# A two-helix minibinder against a bacterial anti-sigma factor antagonist

The target was a bacterial anti-sigma factor antagonist, or possibly one domain of it. Its site was largely helical, with a nonpolar stretch (L52, V56, F59, M80, L81, I84, I87 and V90) accompanied by polar residues such as S49, K60, R63, S64 and T85.

Target sequence: MNPEVKVFQPSNILDSVSTASLSQDIDTALKSGVKQMLIDLQGVTFIDSSGLGGLVSSFKSVRSSGGNISLCSINEQPRMLLEITGIDQVFDIYPSQQEFAQNFAPST

Starting binder, 85 residues: MSDEEEIEEELMKELGEVLKELVYAFSQLMEILREQDEGGHDPDPEYEEEIEKYKKELEKYSKRARKLLKKFIKFLKKEDKKEDD

Computed backbone of the complex, before any changes:
């Protein structure tokens, strides 16, 4: 049985409002039994401090439930902040959803 | 009131405060660099002093954030394994 992966695609700015929405969506997925999650940041051009903190909180929530959460498609400004804070060392990060899928479902 | 919950909450609170300072310093530095570029690309001594100020603040808060984050992650791994027994 292939595990089901839930993909979240926030857009525009990852701030206190969009992070709260993302956190709600993650909690809903956890309650549904989803254990593998991917946040696709392709549409996110800016992250503020609330967004950075929210990513750490989401990591905590998913790991506490026994799941895994990864990031992909990080744009330049968010990537710089993730690197400066060290948050990039917390998550498995992929260039795209396609690269994530290759690592999650290896070839025969 | 448990010691473990209090420590985890304090780490998250402290990390949040450091992240605010870090993002502020980063945003100020990026704005100054943008303004300098729009001003014809010539270095301006007033901008150089502010650039150095925010570079130092960014380095300071980056180091602190990384330290706090490392502690926080260690705490999560410890709690995930031992509390179920």
């Amino acid at each position: 049985m292939n595990p089901e992966v839930k993909v979240f695609q926030p857009s525009n700015i990852l701030d206190s409002v969009s992070t709260a929405s993302l956190s709600q969506d993650i909690d809903t997925a956890l309650k549904s039994g989803v254990k593998q999650m991917l946040i696709d940041l392709q549409g996110v051009t800016f992250i503020d401090s609330s967004g950075l903190g929210g990513l750490v909180s989401s990591f905590k929530s998913v790991r506490s439930s026994g799941g895994n959460i990864s990031l992909c498609s990080i744009n330049e400004q968010p990537r710089m902040l993730l690197e400066i804070t060290g948050i990039d060392q917390v998550f498995d990060i992929y260039p795209s959803q396609q690269e994530f899928a290759q690592n999650f479902a290896p070839s025969t | 009131m448990s010691d473990e919950e209090e420590i985890e909450e304090e780490l998250m609170k402290e990390l949040g405060e450091v992240l605010k300072e870090l993002v502020y310093a980063f945003s100020q530095l990026m704005e100054i660099l943008r303004e300098q570029d729009e001003g014809g690309h010539d270095p301006d001594p007033e901008y150089e002093e502010e650039i150095e100020k925010y570079k130092k603040e960014l380095e300071k808060y980056s180091k602190r954030a990384r330290k706090l984050l490392k502690k926080f992650i260690k705490f999560l791994k410890k709690e995930d394994k031992k509390e179920d027994d």

All structures and effects on binding described here were computed, and none was measured. Each trial introduced mutations into the working design, the best binder so far, and was compared with it. Mutated residues always belong to the binder, and the residues they touch to the target.

## The surface around target I84 and the ends of the helices

Trial 1 combined L22→Y, R66→K and F72→Y. L22 had lain against target I84 and T85, R66 had hydrogen-bonded to the backbone of E83 and I84, and F72 had covered V56 and K60. According to the model, the combination likely diminished binding greatly, and it was discarded. No reliable complex emerged, so contacts could not explain the loss, although the larger, more polar tyrosines may have fitted poorly.

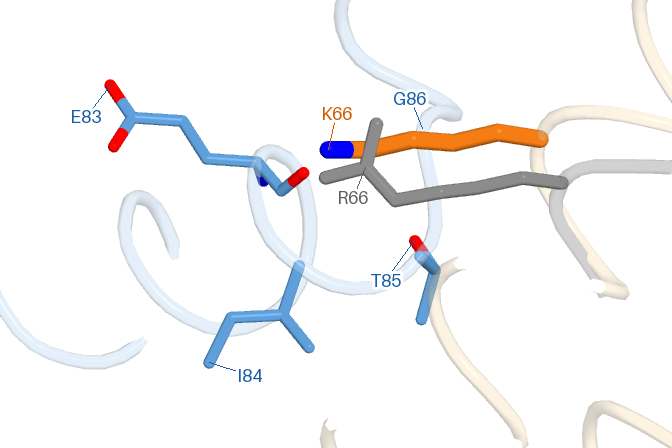
R66→K beside target E83, I84, T85 and G86, with the old side chain gray, the new one orange and the target blue. Only one of the repeated predictions is pictured each time, with dashes for its possible hydrogen bonds; only those that persist from model to model count as bonds in the text.

Trial 2 made S62→A, D80→E and E83→R on the second helix. S62 had hydrogen-bonded to the target's I84 backbone, D80 had grazed R63, and binder E83 had lacked a stable partner. These changes increased predicted affinity and became part of the working design. A62 still touched I84 without the hydrogen bond, E80 formed a salt bridge with target R63, and R83 bonded to the S64 backbone. Longer side chains probably extended the interface, though no mutation could be credited alone.

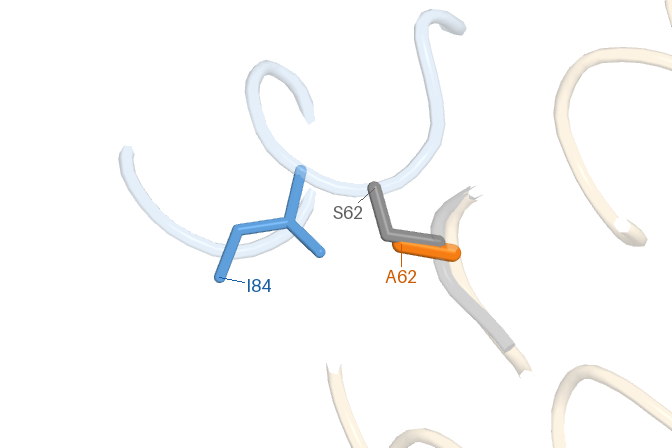
S62→A beside target I84.

Trial 3 tested E5→N, E6→R and R66→K. Neither glutamate had engaged the target steadily, whereas R66 had bonded to the E83 and I84 backbone. The result was essentially unaltered predicted binding, and the working design stood. N5 and R6 stayed clear, and K66 lost the hydrogen bonds but remained against target T85 and G86. Those bonds thus seemed dispensable, which shifted suspicion for trial 1 toward the tyrosines.

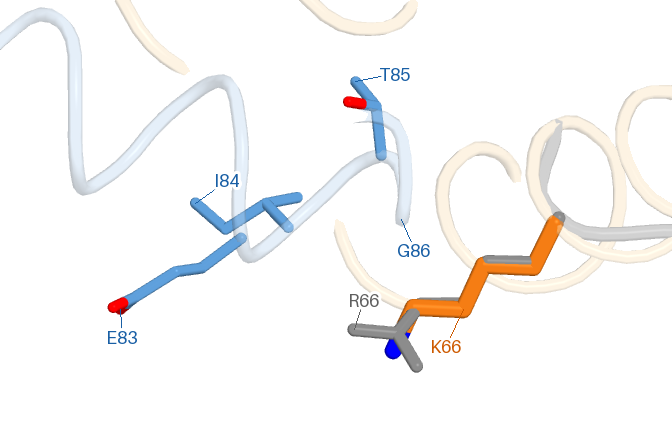
R66→K near target E83, I84, T85 and G86.

Trial 4 introduced M1→S, M12→I and A65→S. M1 had been free, M12 had rested on target V56, and A65 had brushed T85. By the model's account, the set likely enhanced binding, and it was carried forward. S1 remained free, I12 lay against target K60, and S65 hydrogen-bonded to the T85 backbone, while binder L76 shifted from K60 to R63. A small hydroxyl satisfying a backbone group is a plausible source of the gain, but it was not isolated.

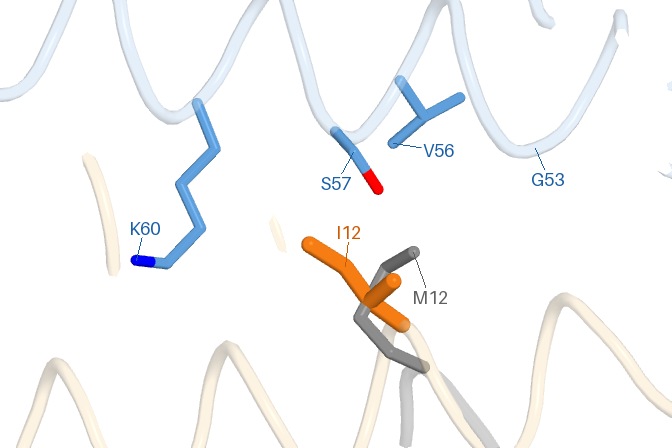
M12→I among target G53, V56, S57 and K60.

## The helix bearing target V56 and K60

Trial 5 comprised E8→M, R66→K and L76→F. E8 had formed a salt bridge with target K60, R66 had held its backbone bonds, and L76 had touched F59 and R63. The changes left predicted affinity about the same and were not retained. M8 kept only nonpolar contact with K60, K66 lay on T85 and G86, and F76 spanned F59, K60 and R63. The ring's wider coverage may have offset the lost polar interactions, or these may have mattered little.

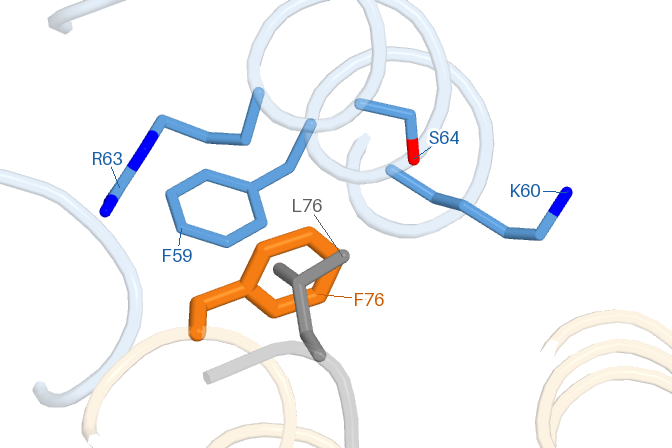
L76→F beside target F59, K60, R63 and S64.

Trial 6 made E8→D, L19→M and L69→V. Besides the E8 salt bridge, this affected L19, which sat against target S49, L52 and T85, and L69, which reached V56, G86, I87 and V90. The mutations produced much weaker modelled binding and were dropped. D8 preserved the bridge and M19 kept L52 and T85, but V69 touched only G86. Valine was probably too short to fill this nonpolar recess.

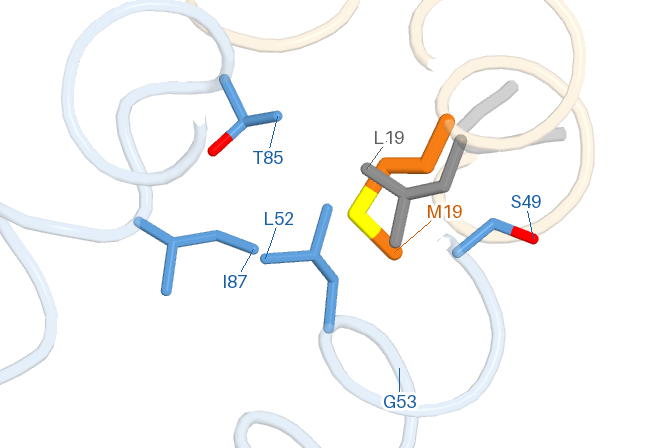
L19→M among target S49, L52, G53, T85 and I87.

Trial 7 joined A62→E, F72→L and E79→G. A62 had touched target I84, F72 had covered V56 and K60, and E79 had skimmed S64. The model indicated that binding likely fell sharply, so the set was rejected. E62 stayed on I84, L72 only grazed V56, and G79 had no lasting contact. Lost aromatic surface, a charge beside isoleucine and a helix-weakening glycine could each have contributed.

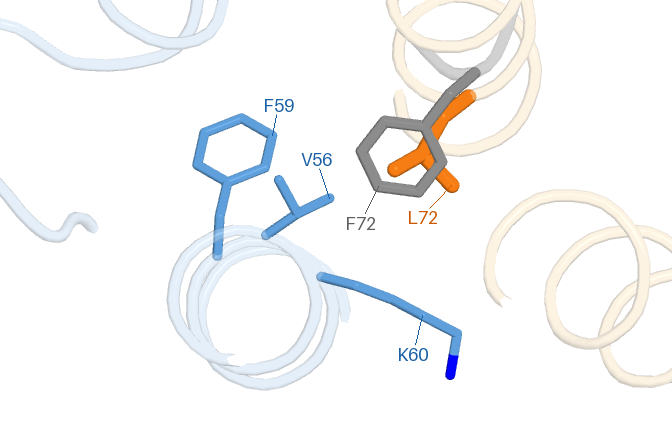
F72→L facing target V56, F59 and K60.

## The patch between target S49 and I87

Trial 8 brought L19→Q, F26→V and F72→E. L19 had met target S49, L52 and T85; F26 had met M80, L81 and I84; and F72 had met V56 and K60. The changes greatly decreased computed affinity and were set aside. Q19 made only glancing contacts, V26 retained just L81, and E72 scarcely reached K60 despite its opposite charge. The loss of so much nonpolar surface was the likely cause.

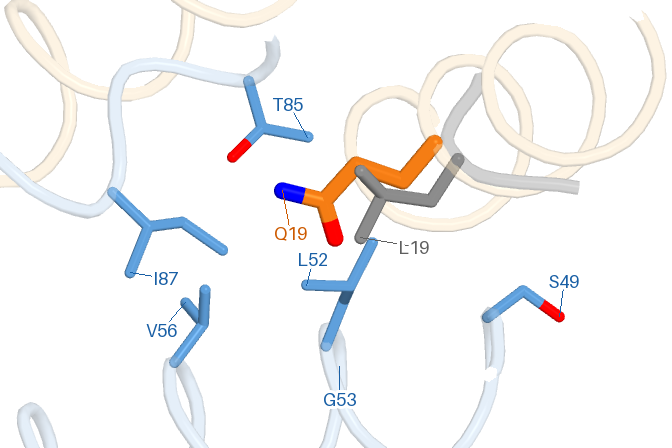
L19→Q among target S49, L52, G53, V56, T85 and I87.

Trial 9 applied L19→Y, L22→A and A62→V. L19 had occupied the site by target L52, L22 had touched I84 and T85, and A62 had adjoined I84. Far weaker predicted binding followed, and the working design was kept. Y19 additionally reached G53, V56 and I87 and V62 stayed on I84, but A22 lost contact, as did binder L15 with target V56. The added bulk may have wedged the surfaces apart while alanine left a gap.

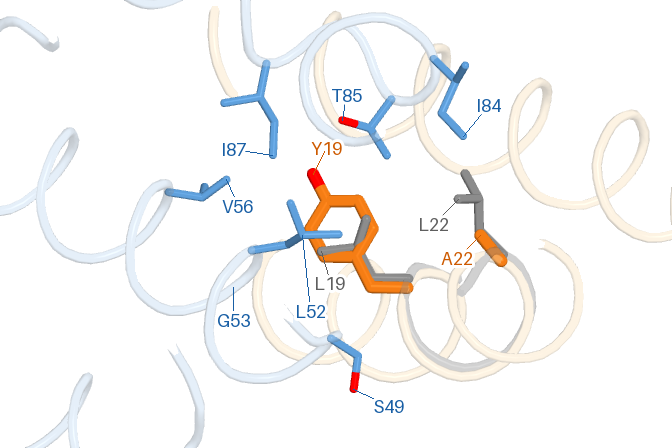
L19→Y and L22→A near target S49, L52, V56, I84, T85 and I87.

Trial 10 combined I12→L, L15→F and L19→K. I12 had leaned on target K60, L15 on V56, and L19 on S49, L52 and T85. In the model, these mutations likely diminished binding, and none was adopted. L12 kept K60 and F15 added I87, while K19 bonded to the S49 backbone but left L52 and T85. The hydrogen bond apparently did not repay the lost leucine packing.

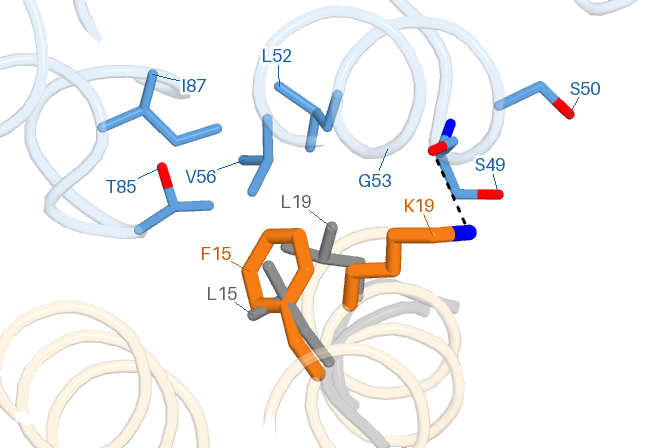
L19→K and L15→F near target S49, L52, G53, V56, T85 and I87.

## Around the side chain of target K60

Trial 11 made I12→T, F72→S and E79→G. I12 and F72 had flanked target K60, F72 had also covered V56, and E79 had lightly touched S64. The substitutions lowered predicted affinity and were abandoned. T12 and S72 both hydrogen-bonded to K60, but S72 no longer covered V56 and G79 made no stable contact. Exposed hydrogen bonds compete with water and were probably a poor exchange for nonpolar burial.

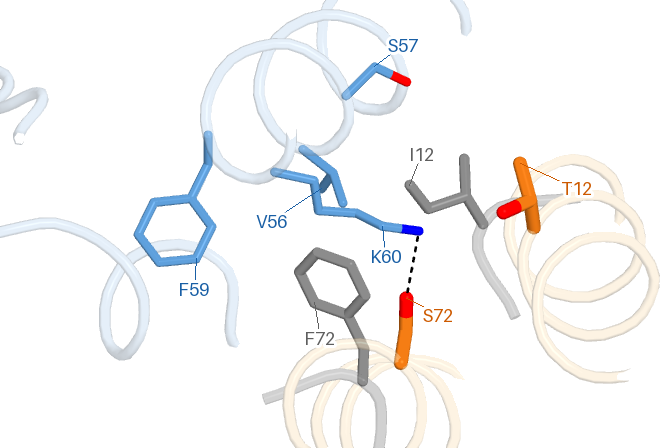
F72→S and I12→T around target V56, S57, F59 and K60.

Trial 12 tested E8→I, V23→S and F72→Y. E8 had paired with target K60, V23 had touched S49, and F72 had lain across V56 and K60. The outcome was much weaker computed binding, and the variant was discarded. I8 touched K60 without a salt bridge, S23 remained on S49, and Y72 kept its partners while bonding to the V56 backbone. The contacts hardly explained so large a loss, although F72→Y had also featured in trial 1.

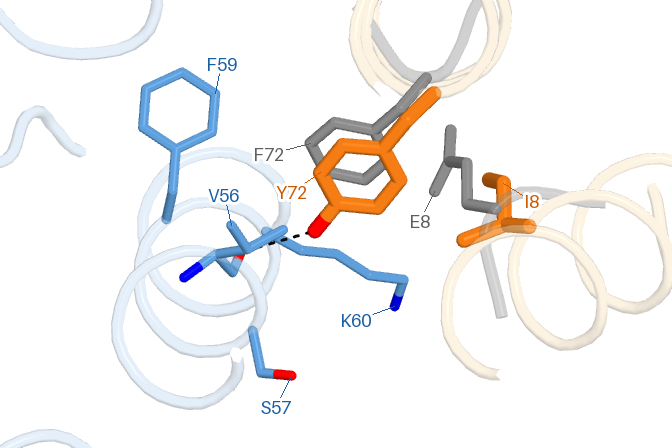
F72→Y and E8→I around target V56, S57, F59 and K60.

Trial 13 introduced E8→D, I12→S and L58→M. E8 and I12 had both lain along target K60, and L58 against I84. The prediction was that binding likely declined, so the working design remained. D8 kept the salt bridge but not the packing, S12 lost contact, and M58 only brushed I84. Charge pairing alone seemed unable to make up for looser packing.

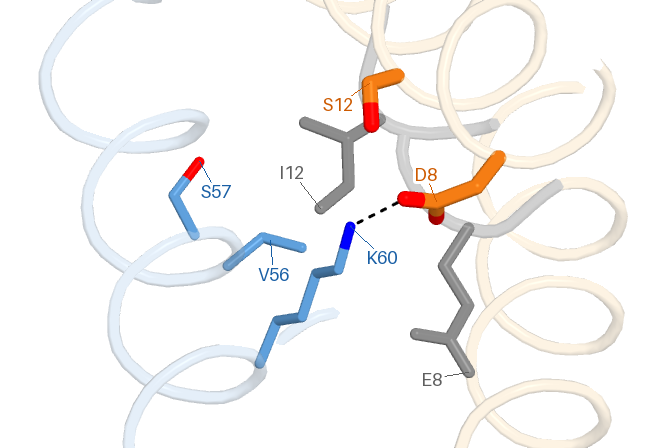
E8→D and I12→S near target V56, S57 and K60.

## The target segment from M80 to V90

Trial 14 comprised K20→E, A62→S and L68→H. K20 had grazed target S49, A62 had touched I84, and L68 had no regular target partner. The changes reduced predicted affinity and were not kept. E20 and H68 engaged no further than their predecessors. S62 regained its bond to the I84 backbone while binder R66 lost its own, so the serine may merely have replaced an existing interaction.

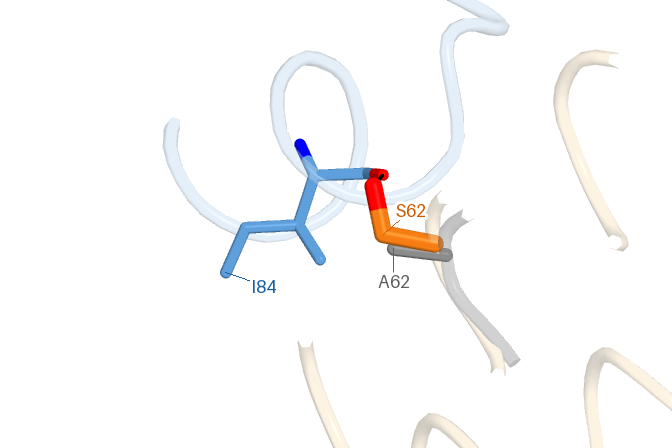
A62→S beside target I84.

Trial 15 made E5→Q, F26→V and R83→Y. E5 had skimmed target K60, F26 had covered M80, L81 and I84, and R83 had bonded to the backbone of R63 and S64. This yielded far weaker modelled binding and was rejected. Q5 and Y83 had no stable contacts, and V26 lost I84. As in trial 8, valine seemed too small for this patch, though the lost arginine bonds may also have counted.

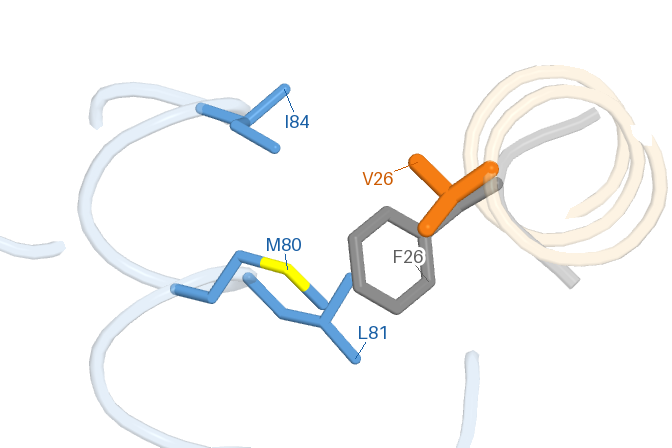
F26→V facing target M80, L81 and I84.

Trial 16 combined R66→E, L69→F and E80→Q. R66 had bonded to the target's E83 and I84 backbone, L69 had filled the recess by I87, and E80 had paired with R63. The model suggested that binding likely dropped steeply, and the set was discarded. The complex was too uncertain for contacts to be assigned. Glutamate cannot donate arginine's hydrogen bonds, glutamine cannot form a salt bridge, and phenylalanine may have crowded the recess.

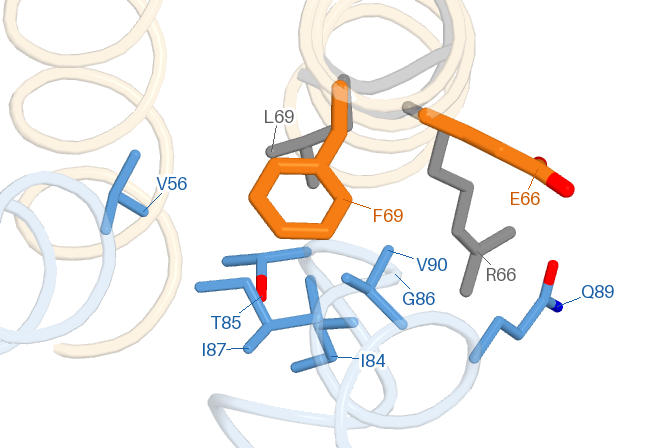
L69→F and R66→E near target V56, I84, T85, G86, I87 and V90.

Trial 17 altered the same positions, with the same original partners, through R66→I, L69→K and E80→Q. These changes greatly decreased predicted affinity and were likewise dropped. Again no dependable arrangement was obtained. Burying lysine among target V56, I87 and V90 would be costly, but the shared E80→Q prevented separating the causes.

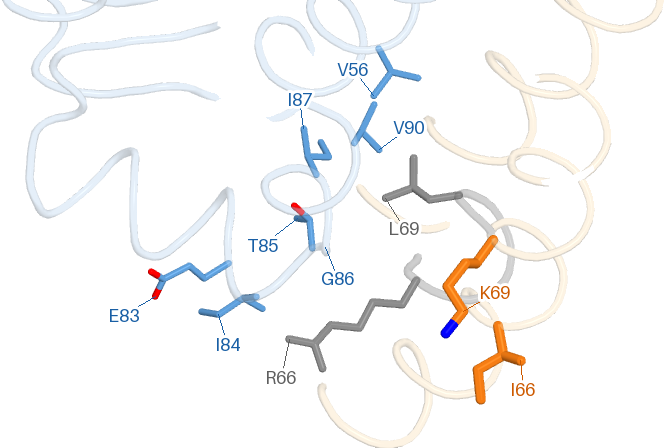
L69→K and R66→I, overlaid on the working design's pose, near target V56, E83, I84, G86, I87 and V90.

Trial 18 applied K20→G, A62→G and L69→M. K20 had brushed target S49, A62 had touched I84, and L69 had reached V56, G86, I87 and V90. The result was weaker predicted binding, and the working design stood. G20 still grazed S49 and M69 kept all of leucine's partners, but G62 scarcely met I84 and binder L58 lost its packing there. The glycines may have loosened the helices and the fit around I84.

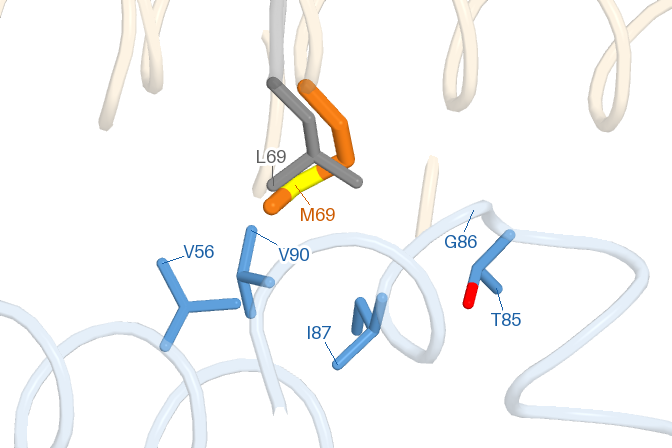
L69→M among target V56, T85, G86, I87 and V90.

## What the target asks of a binder

The best design was that of trial 4, carrying M1→S, M12→I, S62→A, A65→S, D80→E and E83→R. Its interface was modelled with confidence, and its predicted binding far exceeded that of the starting binder.

Final sequence: SSDEEEIEEELIKELGEVLKELVYAFSQLMEILREQDEGGHDPDPEYEEEIEKYKKELEKYAKRSRKLLKKFIKFLKKEEKKRDD

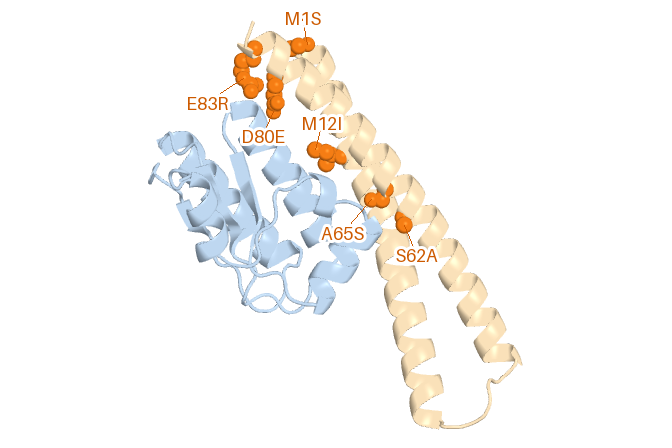
The final complex, with the target pale blue, the binder pale orange and side chains that differ from the start as orange spheres.

Because mutations always came in groups, preferences at single positions remained inferences. The predictions favored a closely fitted nonpolar core: binder L19 against target L52, L22 and F26 around I84, L69 against I87 and V90, and F72 across V56 and K60. Binder I12, L15, L58, I73 and L76 supplied the surrounding packing, with a small alanine at 62.

Polar side chains were favored at the margins, with binder S65 at the target's T85 backbone, E80 opposite R63, and R83 at the R63 and S64 backbone. Position 66 accepted arginine or lysine, and the salt bridge from binder E8 appeared negotiable. The predictions disfavored combinations that shrank core residues, placed charges or hydroxyls in the core, enlarged it with tyrosine or put glycine in the helices, even when new hydrogen bonds formed.